The target is a phage tail assembly chaperone from Nitrosomonas, with this sequence: MAFKIAKNPTFKSRVEVDTPNHKGGHDRSTFMAEFSRTTVQELEELRKVPQADVMRRKLVGWDEFNGDDNQPVEYNEDTLEALISVPEALLGLTNAFWGSVVKGREKN

The starting nanobody, numbered sequentially along its chain, is: EVQLLESGGGEVQPGGSLRLSCAASGFTVSEYNVSWYRQAPGKQREWVSIIAPDGSTRYAESVKGRFTISRDNAKNTLYLQMSSLRAEDTAVYYCARIELIVQPGKPPKLIFYWGQGTLVTVKP

A model of the two together, with the target as the first chain:
């Protein structure tokens, strides 16, 4: 008999957001994203969809991410969309998610 | 200058309907995600609904099937049609737009632009 694992395990990954600056280089911001764990079958499906949709499905929270009142920004559908609508943020999230999934598979 | 002005609140009986409006200036509503939030007395402000530039809409579970978000691009105005209202829907309703700010060497920030709110009271 197999014991089933609780159905919402997650992992955290550091997200790097790099934006072009007025000096021809980039400025870096970081925060911690929390992603739901993914089966091999789901990973294959996620490779076929836009990365914004991957984030809508797999990003479930964050830490070290504040609003203008210096308080933590609550994760909800609106704040998620605000984050992923910025290309540099979506790229950072995408790199963090896939980097964690690939690295975990290679280490095993 | 981004400004948002809500209107259309009032008192209504349970099961009734109201339509809220949010007149926007300083930006074009069809080019951004725009949303409704609400805050009941003594409670935290909570997300209610969002409409995206492509017209797609999403709703908090507590209002799904009863509320409809929409916009009129010619009037640069966001709407919330509320039906089957319940006592727990009593709150000040706000429309909002969010901007992400990336700061060198610091975590990114989300900046909210809020209106002043409009009160909806559902009588017992």
């Amino acid at each position: 008999m197999a014991f089933k694992i609780a159905k919402n395990p997650t992992f955290k990954s550091r997200v790097e957001v790099d934006t072009p600056n007025h000096k021809g280089g980039h400025d870096r911001s970081t925060f911690m994203a929390e992603f739901s764990r993914t089966t091999v079958q789901e990973l294959e499906e996620l490779r076929k969809v836009p990365q914004a949709d991957v984030m809508r499905r797999k990003l479930v929270g964050w830490d070290e991410f504040n609003g203008d009142d210096n308080q933590p920004v609550e994760y909800n559908e609106d704040t998620l969309e605000a984050l992923i609508s910025v290309p540099e943020a979506l790229l950072g999230l995408t790199n963090a998610f896939w980097g964690s999934v690939v690295k975990g598979r290679e280490k095993n | 200058e981004v400004q948002l002005l809500e209107s259309g609140g009032g008192e209504v009986q349970p099961g009734g309907s109201l339509r809220l409006s949010c007149a926007a200036s300083g930006f074009t509503v069809s080019e951004y995600n725009v949303s409704w939030y609400r805050q009941a007395p003594g409670k935290q402000r909570e997300w209610v609904s969002i409409i995206a530039p492509d017209g797609s809409t999403r709703y908090a579970e507590s209002v799904k099937g009863r509320f409809t978000i929409s916009r009129d691009n010619a009037k640069n105005t966001l709407y919330l049609q509320m039906s089957s209202l319940r006592a727990e829907d009593t709150a000040v309703y706000y429309c909002a737009r969010i901007e992400l700010i990336v700061q060198p060497g610091k975590p990114p920030k989300l900046i909210f632009y809020w209106g002043q709110g409009t009160l909806v009271t559902v009588k017992p």

All structures here are computer models, and the effects on binding are predicted from them rather than measured.

We begin with L100->M in the binder's CDR3 loop, where leucine rests against the target's F65, L83 and V86. Predicted affinity increases, and we keep the edit. Methionine lies against F65, A82 and L83, while the binder shifts so that its V102 reaches V86. A flexible side chain may settle more easily into this hydrophobic patch.

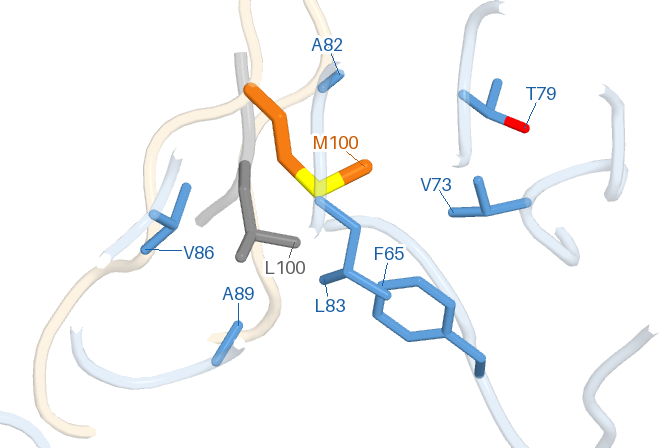
L100->M, with the old side chain in gray, the new one in orange, and target residues including F65, A82, L83 and V86 in blue. Dashes in these pictures mark polar contacts in a single prediction; a bond that most other predictions lack is treated as absent in the text.

Next comes G105->N, also in CDR3, where the glycine backbone hydrogen-bonds to the target's D27. The modelled interface deteriorates, so glycine stays. Asparagine loses that bond and only grazes the target's R28. The loop probably needs glycine's backbone freedom to turn here.

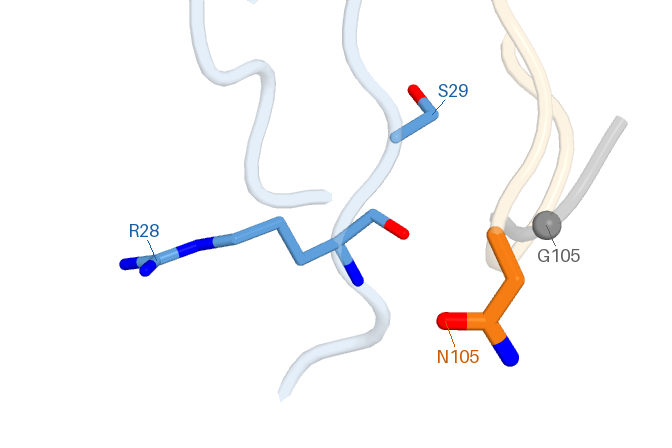
G105->N beside target R28 and S29, with the old binder superimposed on the new pose.

In CDR1 we try S35->L, replacing a serine that touches and hydrogen-bonds to the target's D78. Predicted affinity decreases, and we drop the edit. Leucine finds no lasting contact, and the binder sits differently on the target. A bulky side chain with no hydroxyl seems a poor partner for this aspartate.

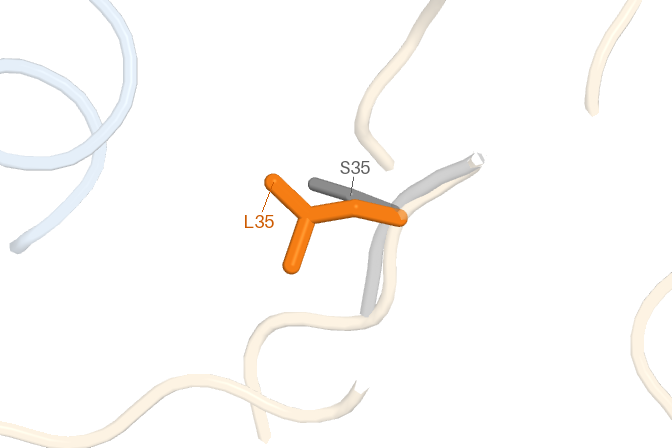
S35->L, with the old binder superimposed on the new pose and no target residue near enough to draw.

Nearby, N33->R changes a CDR1 asparagine that leans on the target's E81. Predicted affinity is about the same, and asparagine remains. Arginine still touches E81, reaches A82, and forms a salt bridge with D78 as well as a hydrogen bond to its backbone. Meanwhile the binder's P104 leaves the target's T19 and D27 for H22, a rearrangement that may offset the gains.

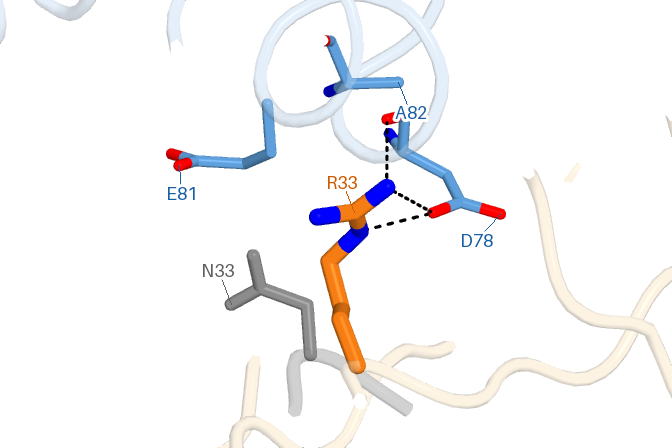
N33->R with target D78, E81 and A82.

The next step, G105->H, returns to the glycine whose backbone bonds to the target's D27. Predicted affinity decreases, so we retain glycine. Histidine both touches and hydrogen-bonds to D27, so the contacts alone don't explain the loss. As with asparagine, adding a side chain may strain the turn.

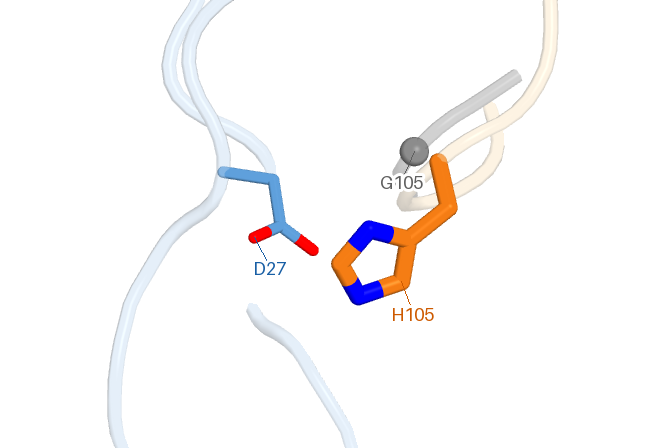
G105->H next to target D27.

With I98->V we shorten a CDR3 side chain that lies against the target's D78 and T79. The modelled interface deteriorates, and the edit is set aside. Valine still meets D78 but no longer reaches T79, suggesting that isoleucine's extra carbon fills useful space against this helix.

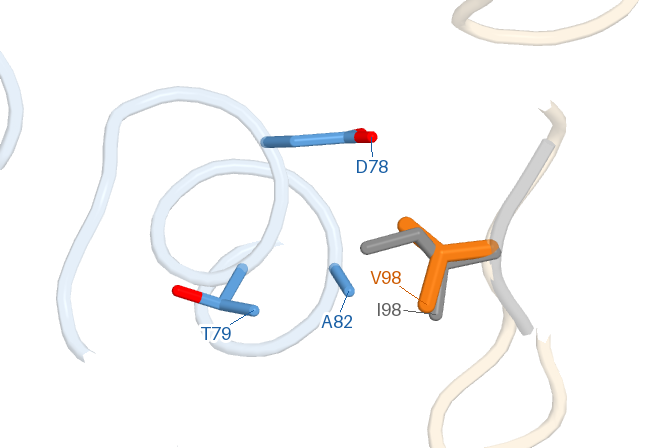
I98->V with target D78, T79 and A82.

Now consider R58->D in CDR2. The arginine forms salt bridges with the target's E77 and E81, although it also sits near the target's positive R56. Predicted affinity decreases sharply, and arginine stays. Aspartate loses the bridges and puts a negative charge beside E77, and the pose shifts. Attraction to this acidic helix has most likely turned into repulsion.

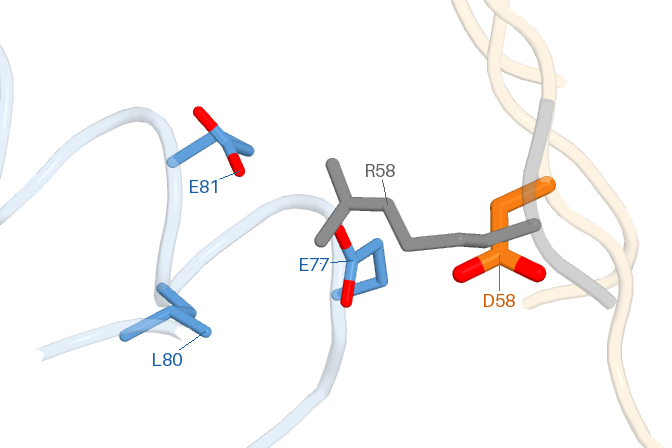
R58->D with target E77, L80 and E81.

Back in CDR3, P104->N replaces a proline nestled against the target's T19, N21 and D27. The modelled interface deteriorates, so we keep proline. Asparagine only brushes D27 and R28, the binder moves, and its G105 loses the backbone bond to D27. A polar, more flexible residue may hold the loop tip less snugly.

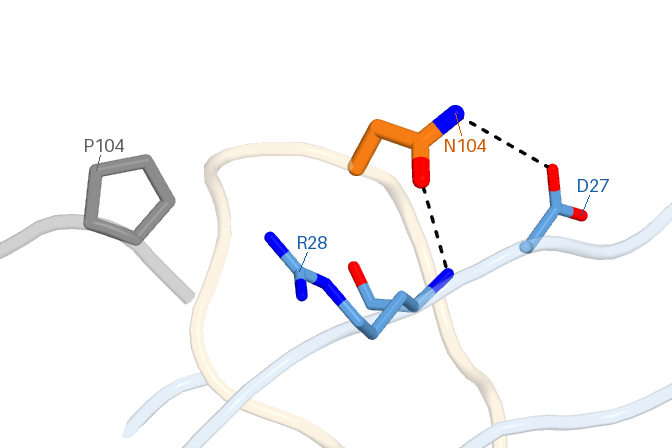
P104->N near target D27 and R28, with the old binder overlaid on the new pose.

M100->I takes us to the methionine that touches the target's F65, A82 and L83. Predicted affinity decreases, and the best design so far is unchanged. Isoleucine contacts A82 and V86, and in the shifted pose the binder's loop tip loses contacts with the target's T19 and D27. Its shape may displace the loop, even though its hydrophobic chemistry suits the patch.

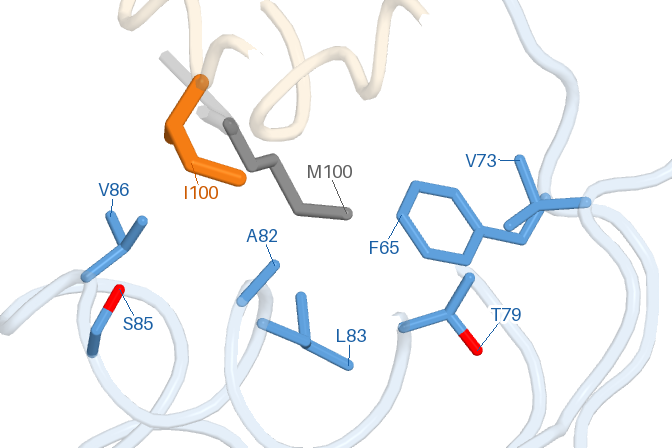
M100->I among target residues including F65, A82, L83 and V86.

Further along CDR3, K109->Y swaps out a lysine that rests on the target's D68. Here the modelled interface deteriorates, and lysine is retained. Tyrosine also touches D68, and the binder gains some hydrophobic contacts elsewhere, but its P107 leaves the target's G67 and D68, and its P108 loses a backbone hydrogen bond to D68. Those losses, or the removal of a positive charge beside an aspartate, could be responsible.

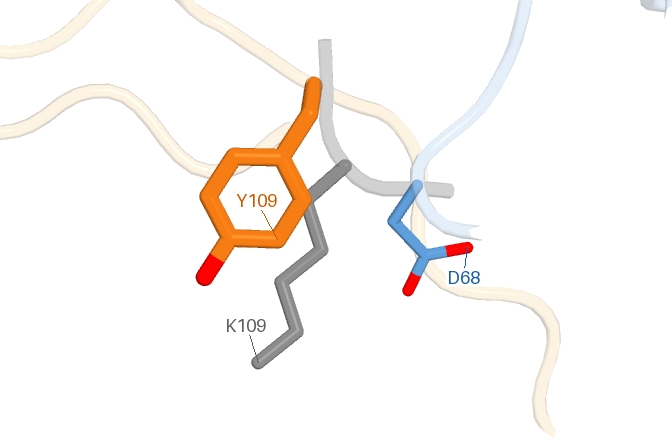
K109->Y beside target D68.

S35->E revisits the CDR1 serine that hydrogen-bonds to the target's D78. The modelled interface deteriorates severely, and we discard the edit. The binder adopts another pose, in which glutamate bonds to the target's S85. A longer, negative side chain probably cannot be accommodated next to D78.

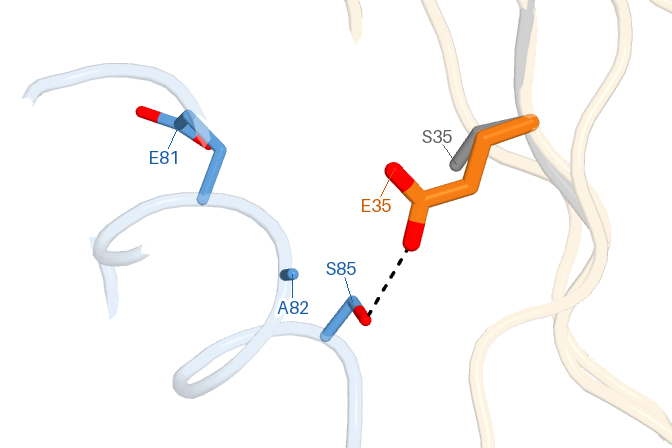
S35->E with target E81, A82 and S85, and the old binder overlaid on the new pose.

We move to P107->K, at a CDR3 proline touching the target's G67 and D68. Predicted affinity hardly changes, so the edit is not carried forward. Lysine preserves those contacts and adds a hydrogen bond to the target's N70. Such a bond from a long, mobile side chain may be worth little in competition with water.

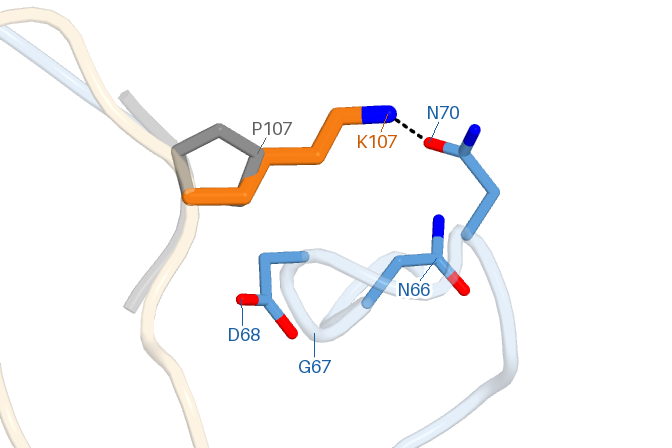
P107->K with target N66, G67, D68 and N70.

The step M100->V again replaces the methionine lying against the target's F65, A82 and L83. The modelled interface improves, and this becomes the best design so far. Valine touches A82 and V86, just as isoleucine did, so its own contacts don't explain the difference. The loop around it changes, however: the binder's K106 backbone bonds to the target's S29, P107 moves from the target's G67 and D68 to S29, and P108 meets the target's L83. The smaller side chain may leave room for this arrangement, which seems to outweigh the lost bond from the binder's G105 to the target's D27.

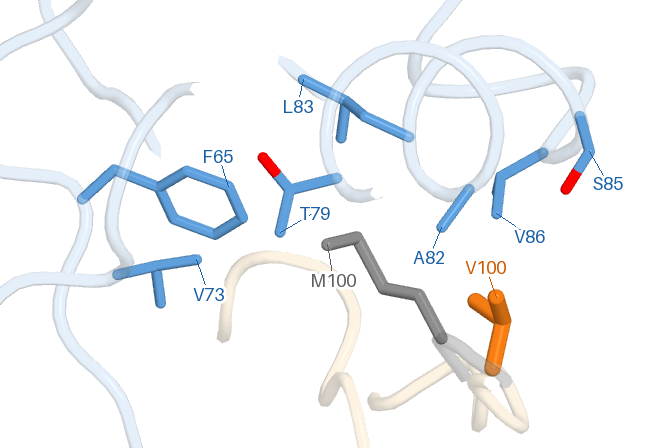
M100->V among target residues including F65, A82, L83 and V86.

On this design we try S35->R, where serine still hydrogen-bonds to the target's D78. There is a large decrease in predicted affinity, and serine stays. Arginine does form a salt bridge with D78, but the binder's I50 and I98 lose touch with that aspartate, and I98 also leaves the target's T79. Taken with leucine and glutamate, this suggests that the site has room only for a small residue, whatever the charge.

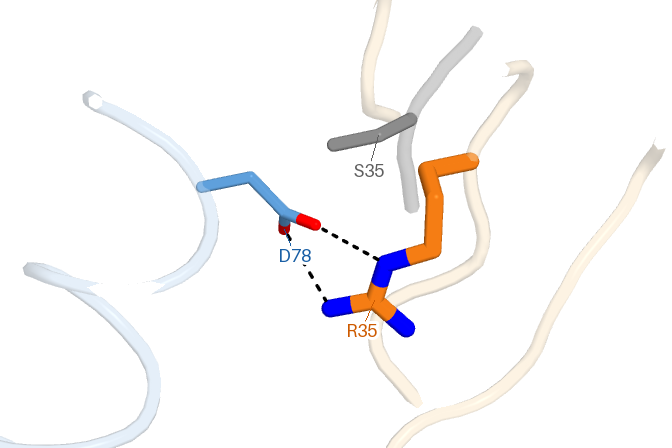
S35->R next to target D78.

P104->V changes the CDR3 proline that sits against the target's T19, N21 and D27. The modelled interface is about as good as before, and we stay with proline. Valine holds on to N21 and D27, while the backbone of the binder's Q103 bonds to T19. Set beside the asparagine result, this suggests that a compact nonpolar side chain matters more than the ring itself.

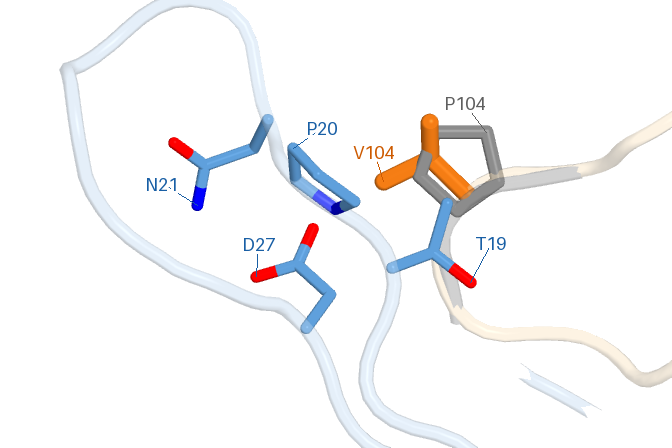
P104->V with target T19, P20, N21 and D27.

Then comes P107->N, at a proline that now touches the target's S29 and F65. Predicted affinity increases, and we adopt the edit. Asparagine stays against F65 and adds hydrogen bonds to S29 and to the backbone of the target's T30. Its short amide seems well matched to the polar groups of this strand, whereas lysine was tried when the position faced a target loop.

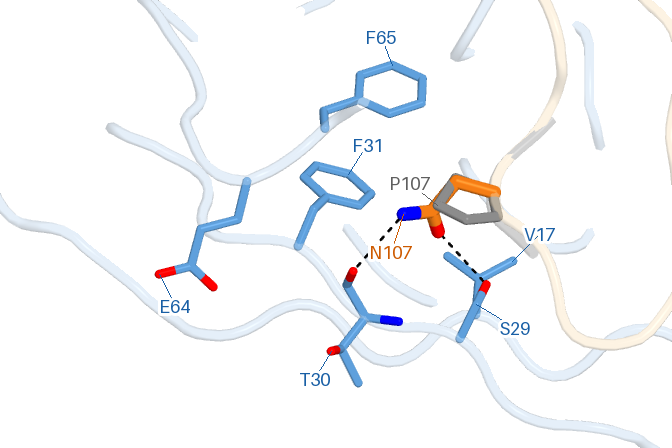
P107->N with target residues including S29, T30 and F65.

I98->T replaces the CDR3 isoleucine, which now contacts the target's D78, T79 and A82. The modelled interface deteriorates, so isoleucine remains. Threonine hydrogen-bonds to D78 and touches A82 but loses T79, and the binder's N107 lets go of the target's S29 and F65. As with valine, a shorter side chain appears to fit the helix less well, and new hydrophobic contacts from the binder's V100 do not make up for it.

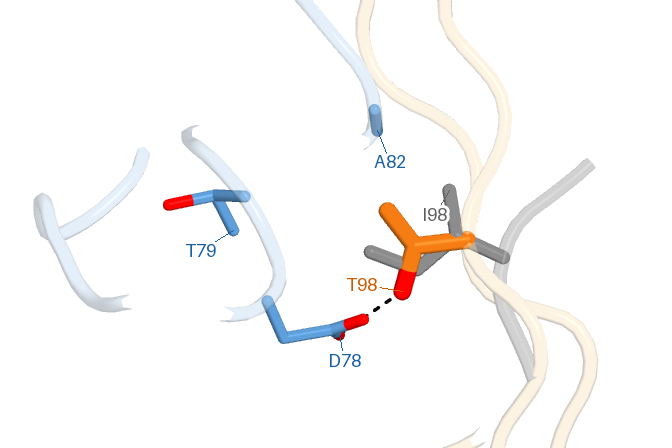
I98->T with target D78, T79 and A82.

The best design overall carries L100->V/P107->N. Its predicted affinity is far higher than at the start, and its interface is modelled with confidence. Its sequence is: EVQLLESGGGEVQPGGSLRLSCAASGFTVSEYNVSWYRQAPGKQREWVSIIAPDGSTRYAESVKGRFTISRDNAKNTLYLQMSSLRAEDTAVYYCARIEVIVQPGKNPKLIFYWGQGTLVTVKP

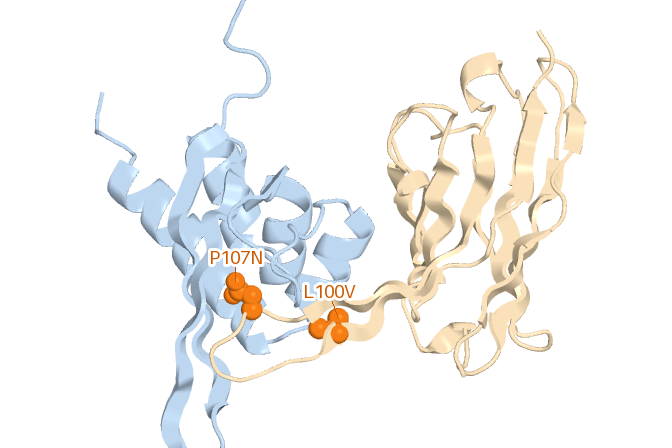
The whole final complex, with the target in pale blue, the binder in pale orange, and the side chains that differ from the start as orange spheres.

So what does this target want from a binder? Against its acidic helix, the predictions favor a small hydrogen-bonding serine at binder position 35 for the target's D78, a positive arginine at 58 for E77 and E81, and an isoleucine at 98 long enough to reach T79. The binder's Y37, W47 and I50 also line this helix, though no step tests them.

Along the rest of CDR3, they favor a small hydrophobic valine at 100 facing the target's A82 and V86, a compact nonpolar proline or valine at 104, glycine at 105, and asparagine at 107 to bond with the target's S29 and T30. They argue against bulk at 35, negative charge at 35 or 58, shorter side chains at 98, asparagine at 104 and tyrosine at 109, and against adding a salt bridge or hydrogen bond at the expense of the packing around it.